# Side-chain replacements in a minibinder against an HMA domain

The target is an HMA domain-containing protein from Bacteroidota.

Target sequence: MKKLELSIPGMQSAHCQETVNNAIKTINGIEVQHMEAGKLSVSIDSAEIKELVNAIEKAGYEVSNYDSQNFRAIESDDYAS

Starting binder sequence: SRFPVNFRGLSLKNTRIVLNGMAIDLADAAIKSTGPDRDELVRRATAIIRELRILKRQGATQEQLDRLRAAAEEIARRLEAQ

Folding the sequences together gives this model.
Amino acid sequence: MKKLELSIPGMQSAHCQETVNNAIKTINGIEVQHMEAGKLSVSIDSAEIKELVNAIEKAGYEVSNYDSQNFRAIESDDYAS
Amino acid sequence: SRFPVNFRGLSLKNTRIVLNGMAIDLADAAIKSTGPDRDELVRRATAIIRELRILKRQGATQEQLDRLRAAAEEIARRLEAQ
């Protein structure tokens, strides 16, 4: 399990936070530690970190302290996101 | 305000990112609205999201983001007036 702190500047409103929470809460082994405007803290298995970032990006939000372009290239052919 | 966004002091990148989050909220609110302007507001919010995606790939100027911010704020005003 690894503790992550993600910066999501577009996630400012309560609605945005709820949307992100709904997108990520089904990820296996995730525990949301804290969420506030622009910030998400989770405990998660290292193997699931790419799924976490992908779920946030698929919901339409950008994680500014993680390269979404590089992440997409690593996940190759995932056009559903 | 239903769409509280503070753009003060943001870099061009963070302005684009925050504006994208605002535009998503506006699209969701417009889809759920029942006023006579619903379809138009959905189209406008969706267009802002699409444009921001293009600007992510190309790079954005402050002028481009100011124009999109003004468009987003107008959608917000019309939704709040309902």

All structures and outcomes here come from computational prediction rather than measurement.

## K13E/N14Q

Should K13E/N14Q be made, recognition of the target is predicted to deteriorate. In the binder's first helix, Lys13 grazes target Glu62 and Ser64, and Asn14 grazes Ser64. The variant has no reliable pose. A new negative charge near target Glu62 may be unfavorable, though the two effects cannot be separated. The starting binder remains the working design.

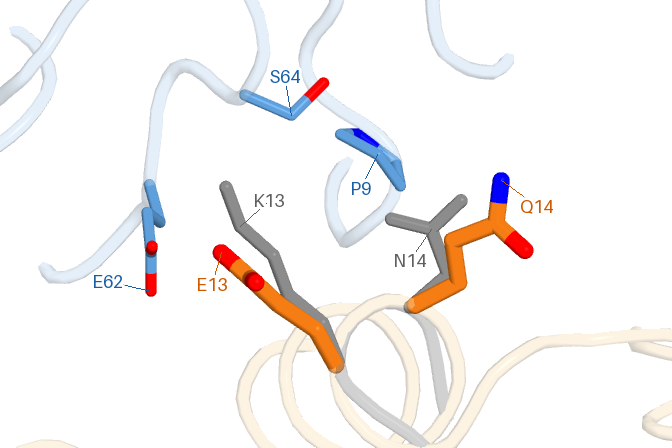
K13E/N14Q laid onto the earlier pose near target Pro9, Glu62 and Ser64, with old side chains gray, new ones orange and target residues blue. Only one of the repeated predictions is pictured each time, with dashes for its possible hydrogen bonds; some don't hold up in repeat predictions, and the text doesn't count them.

## R16Y/I17L

In the event of R16Y/I17L, predicted affinity decreases. Binder Arg16 forms a salt bridge with target Glu62, while Ile17 rests against target Pro9 and Glu62. Tyrosine cannot supply the charge and leucine branches differently, so either could explain why the variant's placement becomes uncertain. Neither is kept.

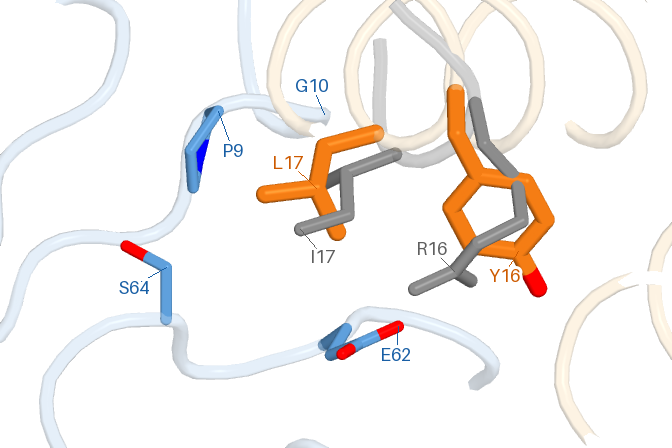
R16Y/I17L laid onto the earlier pose near target Pro9, Gly10, Glu62 and Ser64.

## L12D/K13E/T46D

L12D/K13E/T46D is flagged as probably looser than the working design, and is set aside. Binder Leu12 and Thr46 have no steady target contact, and Lys13 only brushes target Glu62 and Ser64. No dependable pose emerges. Every replacement adds negative charge, which may suit this acidic patch poorly.

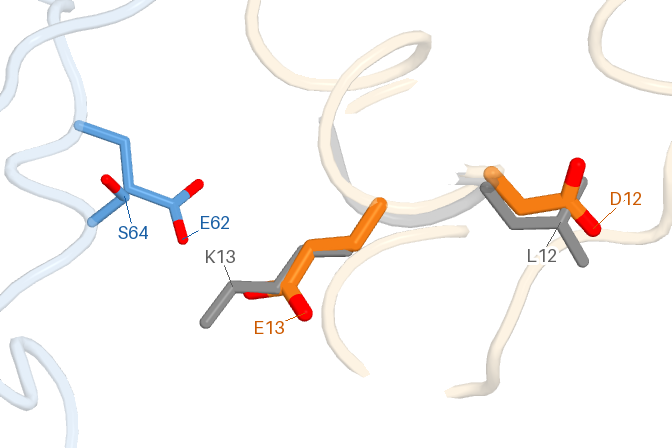
L12D and K13E laid onto the earlier pose near target Glu62 and Ser64.

## I17R/G21Y

For I17R/G21Y, the predicted binding outlook is negative. Binder Ile17 packs against target Pro9 and Glu62, and Gly21 lies just within reach of target Gly10, Cys16 and Tyr61. The variant cannot be placed with confidence, perhaps because arginine disrupts nonpolar packing or tyrosine crowds the helix away. The pair is discarded.

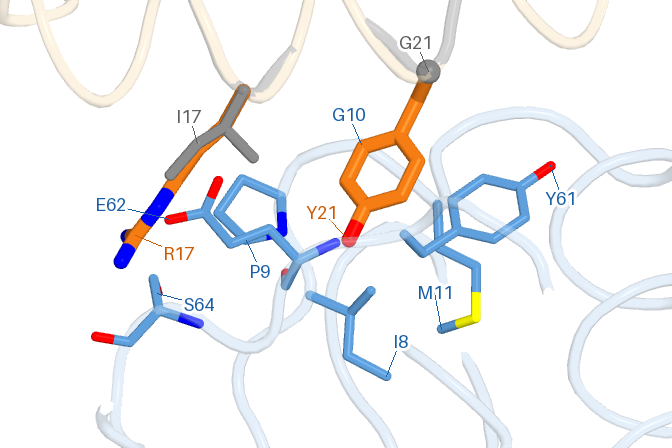
I17R/G21Y laid onto the earlier pose near target Pro9, Gly10, Tyr61 and Glu62.

## I24T

The model estimates that I24T diminishes binding. Binder Ile24, in the first helix, leans on target Tyr61. Threonine offers that ring less nonpolar surface, which may explain why the pose becomes unreliable in this background. The working design is unchanged.

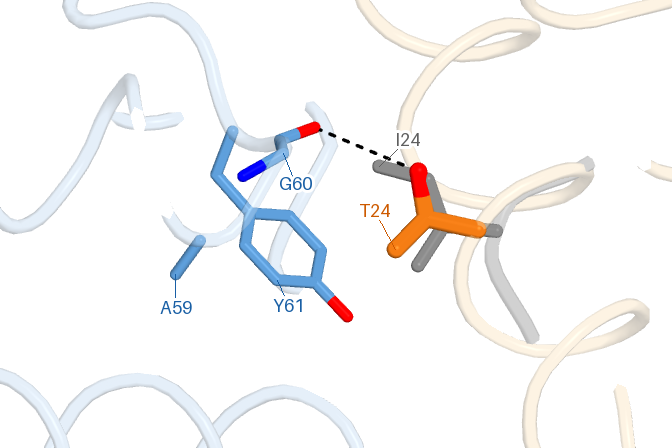
I24T near target Ala59, Gly60 and Tyr61.

## V18T

Should V18T be made, recognition is expected to weaken. Binder Val18 packs against target Pro9, and the variant lacks a trustworthy pose. Threonine has nearly valine's shape but exchanges a methyl for a hydroxyl, suggesting that this contact prefers a nonpolar partner. Valine stays.

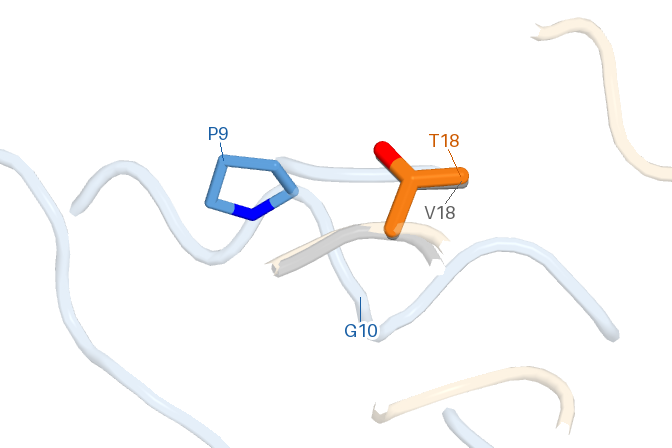
V18T laid onto the earlier pose near target Pro9 and Gly10.

## N14Q/I49K

With N14Q/I49K, predicted affinity increases greatly, and this becomes the working design. Binder Asn14 grazes target Ser64, whereas Gln14 makes no steady contact. In the second helix, neither Ile49 nor Lys49 engages the target consistently. The contacts do not explain the gain, and neither replacement can be credited alone.

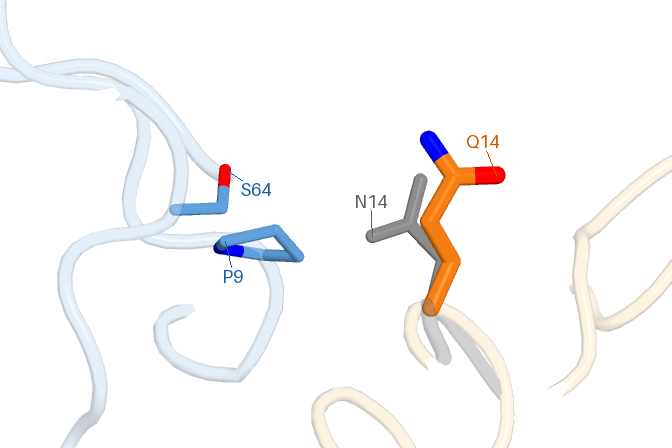
N14Q near target Pro9 and Ser64.

## K56R

K56R is flagged as probably tighter than the working design, and is carried forward. Lys56, in the binder's second helix, packs against target Glu62 and forms a salt bridge with it. Arg56 keeps both interactions and adds a bridge to target Glu57. Its longer reach and broad guanidinium group plausibly let it serve both carboxylates.

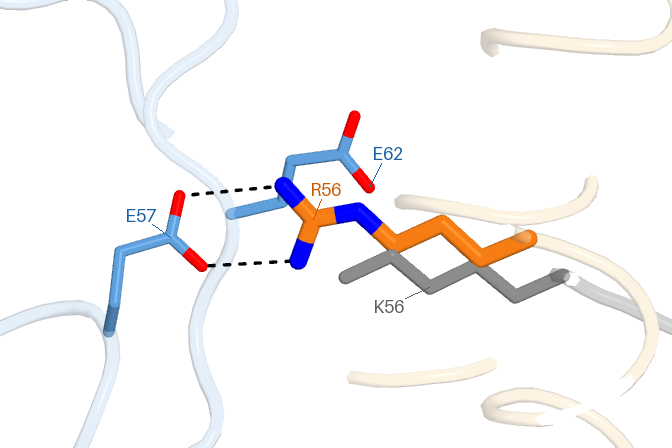
K56R near target Glu57 and Glu62.

## V18T/Q58K

The predicted binding outlook for V18T/Q58K is strongly negative, so neither is retained. Binder Gln58 has no steady target contact, while Val18 rests on target Pro9. The variant has no convincing pose. The result agrees with that of V18T alone, although Lys58 may also contribute.

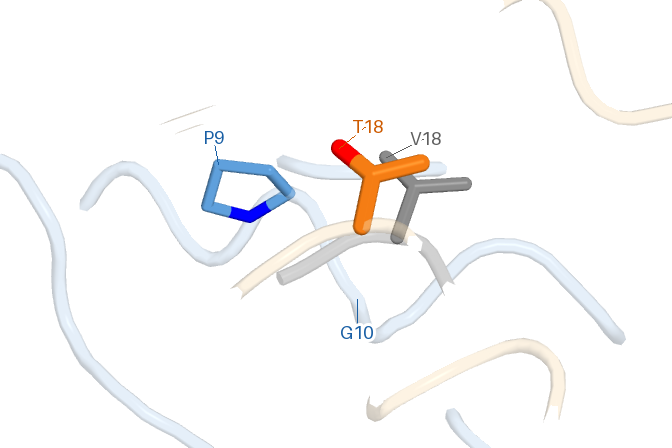
V18T near target Pro9 and Gly10.

## R8A/I24T/D25Q

The model estimates that R8A/I24T/D25Q boosts binding, and all three enter the working design. Binder loop position 8 has no steady contact before or after. Thr24 preserves the packing that Ile24 now makes on target Gly60 and Tyr61, and adds a hydrogen bond to the Gly60 backbone. Gln25 keeps Asp25's hydrogen bond to target Ser13 and also packs against target His15 and Cys16, while binder Asp28 loses its packing on His15.

The added contacts may account for the gain, but no single replacement is isolated. Because I24T alone is unfavorable in the starting binder, its effect may depend on the surrounding sequence.

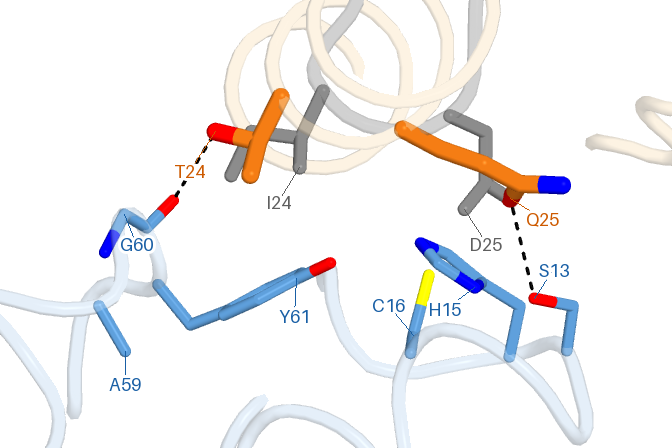
I24T and D25Q near target Ser13, His15, Cys16, Gly60 and Tyr61.

## A27L

Should A27L be made, recognition is predicted to improve, and the replacement is adopted. Neither alanine nor leucine at this first-helix position contacts the target steadily. Elsewhere, binder Lys49 gains a hydrogen bond to the backbone of target Gly60. Leucine may act indirectly, by adjusting how the binder's helices sit together.

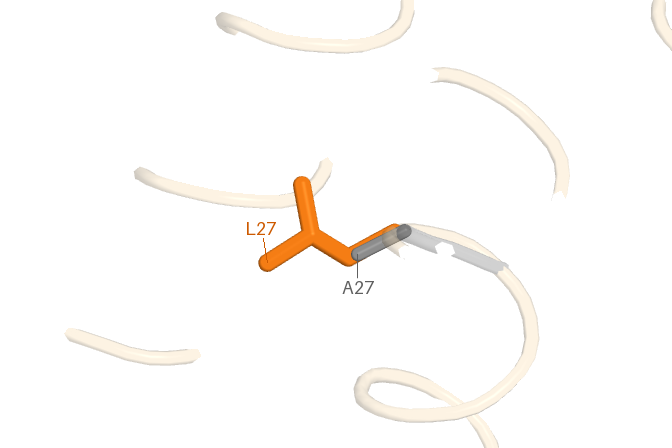
A27L, with no target residue close enough to be drawn.

## V18A/N20Q/D28H

In the event of V18A/N20Q/D28H, predicted affinity falls, and the working design stands. Binder Ala18 still packs against target Pro9. His28 keeps the hydrogen bond that Asp28 now makes to target His15, and adds packing there. However, the longer Gln20 only skims target Gly60, losing Asn20's hydrogen bond to its backbone. The pose shifts, and binder Lys49 loses its Gly60 bond too. These losses plausibly outweigh the added packing.

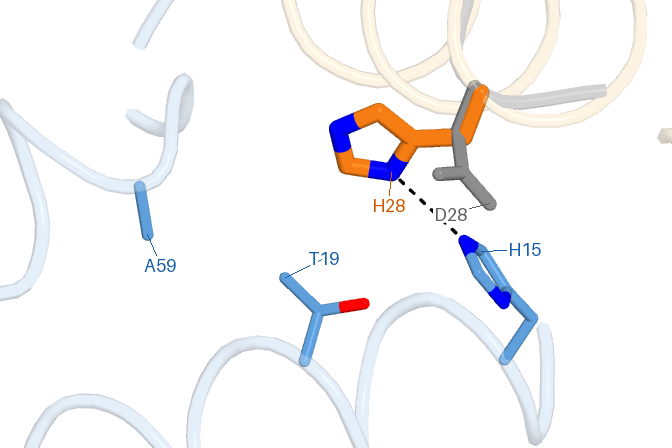
D28H near target His15, Thr19 and Ala59, with the old binder laid onto the new pose.

## T24K

T24K is flagged as probably far looser than the working design, and is dropped. Binder Lys24 still packs against target Tyr61 but gives up threonine's packing and backbone hydrogen bond at target Gly60. Binder Lys49 also loses its bond to Gly60. A long, charged side chain appears to fit poorly where a compact one can nestle against the target loop.

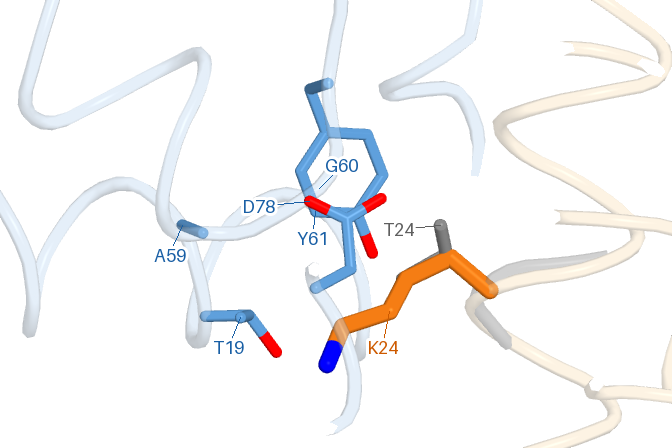
T24K near target Ala59, Gly60 and Tyr61, with the old binder laid onto the new pose.

## I17K

For I17K, the predicted binding outlook is sharply negative. Binder Ile17 lies against target Pro9 and Glu62, and with lysine the pose is indeterminate. Although a positive charge might seem suited to the glutamate, isoleucine's branched, nonpolar shape appears to matter more. Ile17 stays.

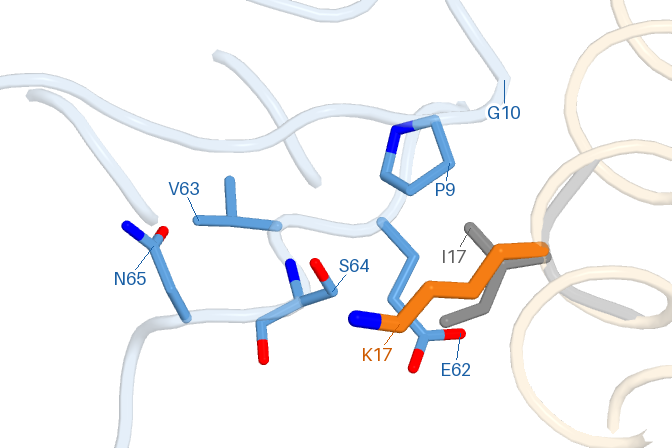
I17K laid onto the earlier pose near target Pro9, Gly10, Glu62 and Ser64.

## R56K

The model estimates that R56K reduces binding. Binder Lys56 retains the packing and salt bridge at target Glu62 but loses the bridge to target Glu57, and binder Lys49's hydrogen bond to target Gly60 also disappears. This reversal supports the inference that arginine helps by spanning both glutamates. Arg56 is kept.

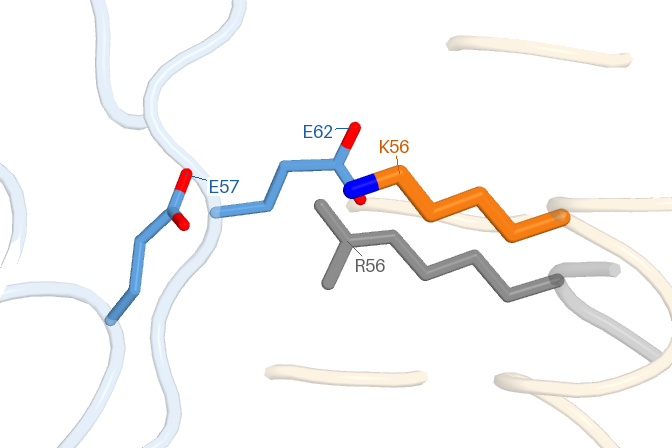
R56K near target Glu57 and Glu62.

## R16Y/K49T

Should R16Y/K49T be made, recognition is expected to deteriorate greatly. The replacements remove binder Arg16, which pairs with target Glu62, and Lys49, which bonds to the target Gly60 backbone. No credible pose results. Tyrosine lacks the charge and threonine probably lacks the reach, so either may be responsible. Both are declined.

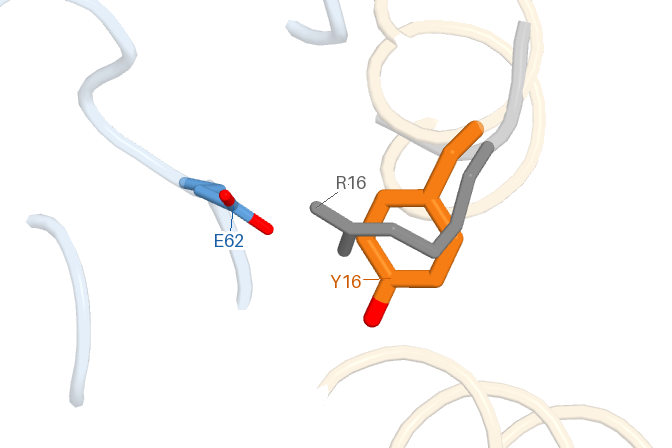
R16Y laid onto the earlier pose near target Glu62.

## Q14E/R16E

With Q14E/R16E, predicted affinity drops steeply, and the working design is unchanged. Binder Gln14 has no steady contact, but Arg16 forms its salt bridge with target Glu62. The variant's position is unresolved. Reversing that charge probably turns attraction into repulsion, which Glu14 may compound.

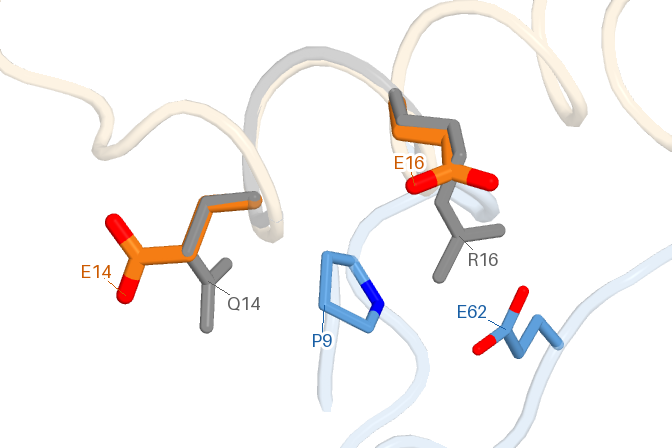
Q14E/R16E laid onto the earlier pose near target Pro9 and Glu62.

## What the target wants from a binder

The best design carries R8A/N14Q/I24T/D25Q/A27L/I49K/K56R. It is predicted to bind far better than the starting binder, with a confidently modelled interface.

Final binder sequence: SRFPVNFAGLSLKQTRIVLNGMATQLLDAAIKSTGPDRDELVRRATAIKRELRILRRQGATQEQLDRLRAAAEEIARRLEAQ

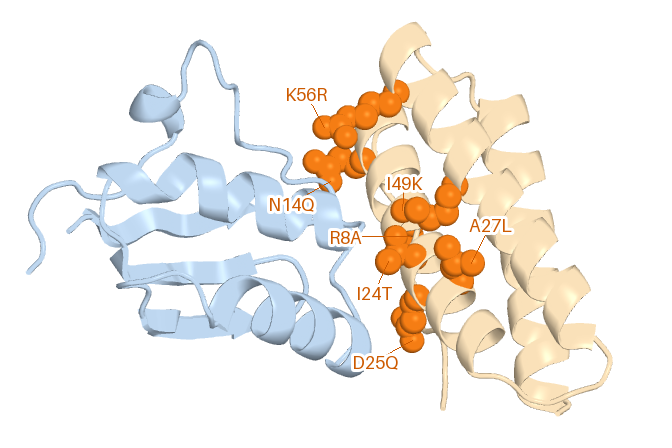
The final complex, with the target pale blue, the binder pale orange and side chains that differ from the start shown as orange spheres.

The predictions favor positive charge facing the target's glutamates, with binder Arg16 pairing with Glu62 and Arg56 spanning Glu57 and Glu62. Beside target Pro9, they favor the branched, nonpolar binder residues Ile17 and Val18.

At target Gly60, the favored arrangement offers the backbone hydrogen bonds from binder Asn20, Thr24 and Lys49, with the compact Thr24 also packing against target Tyr61. Binder Gln25 bonds to target Ser13 and packs against His15 and Cys16. Binder Asp28 bonds to His15, and binder Pro4 rests on Ser13. Binder Leu27 is favored despite having no steady target contact.

The predictions disfavor lysine at binder positions 17 and 24, threonine at 18, and lysine in place of Arg56. On the less direct evidence of combined replacements, they also argue against removing Arg16, lengthening Asn20, putting bulk at Gly21, and adding acidic side chains to the binder near target Glu62.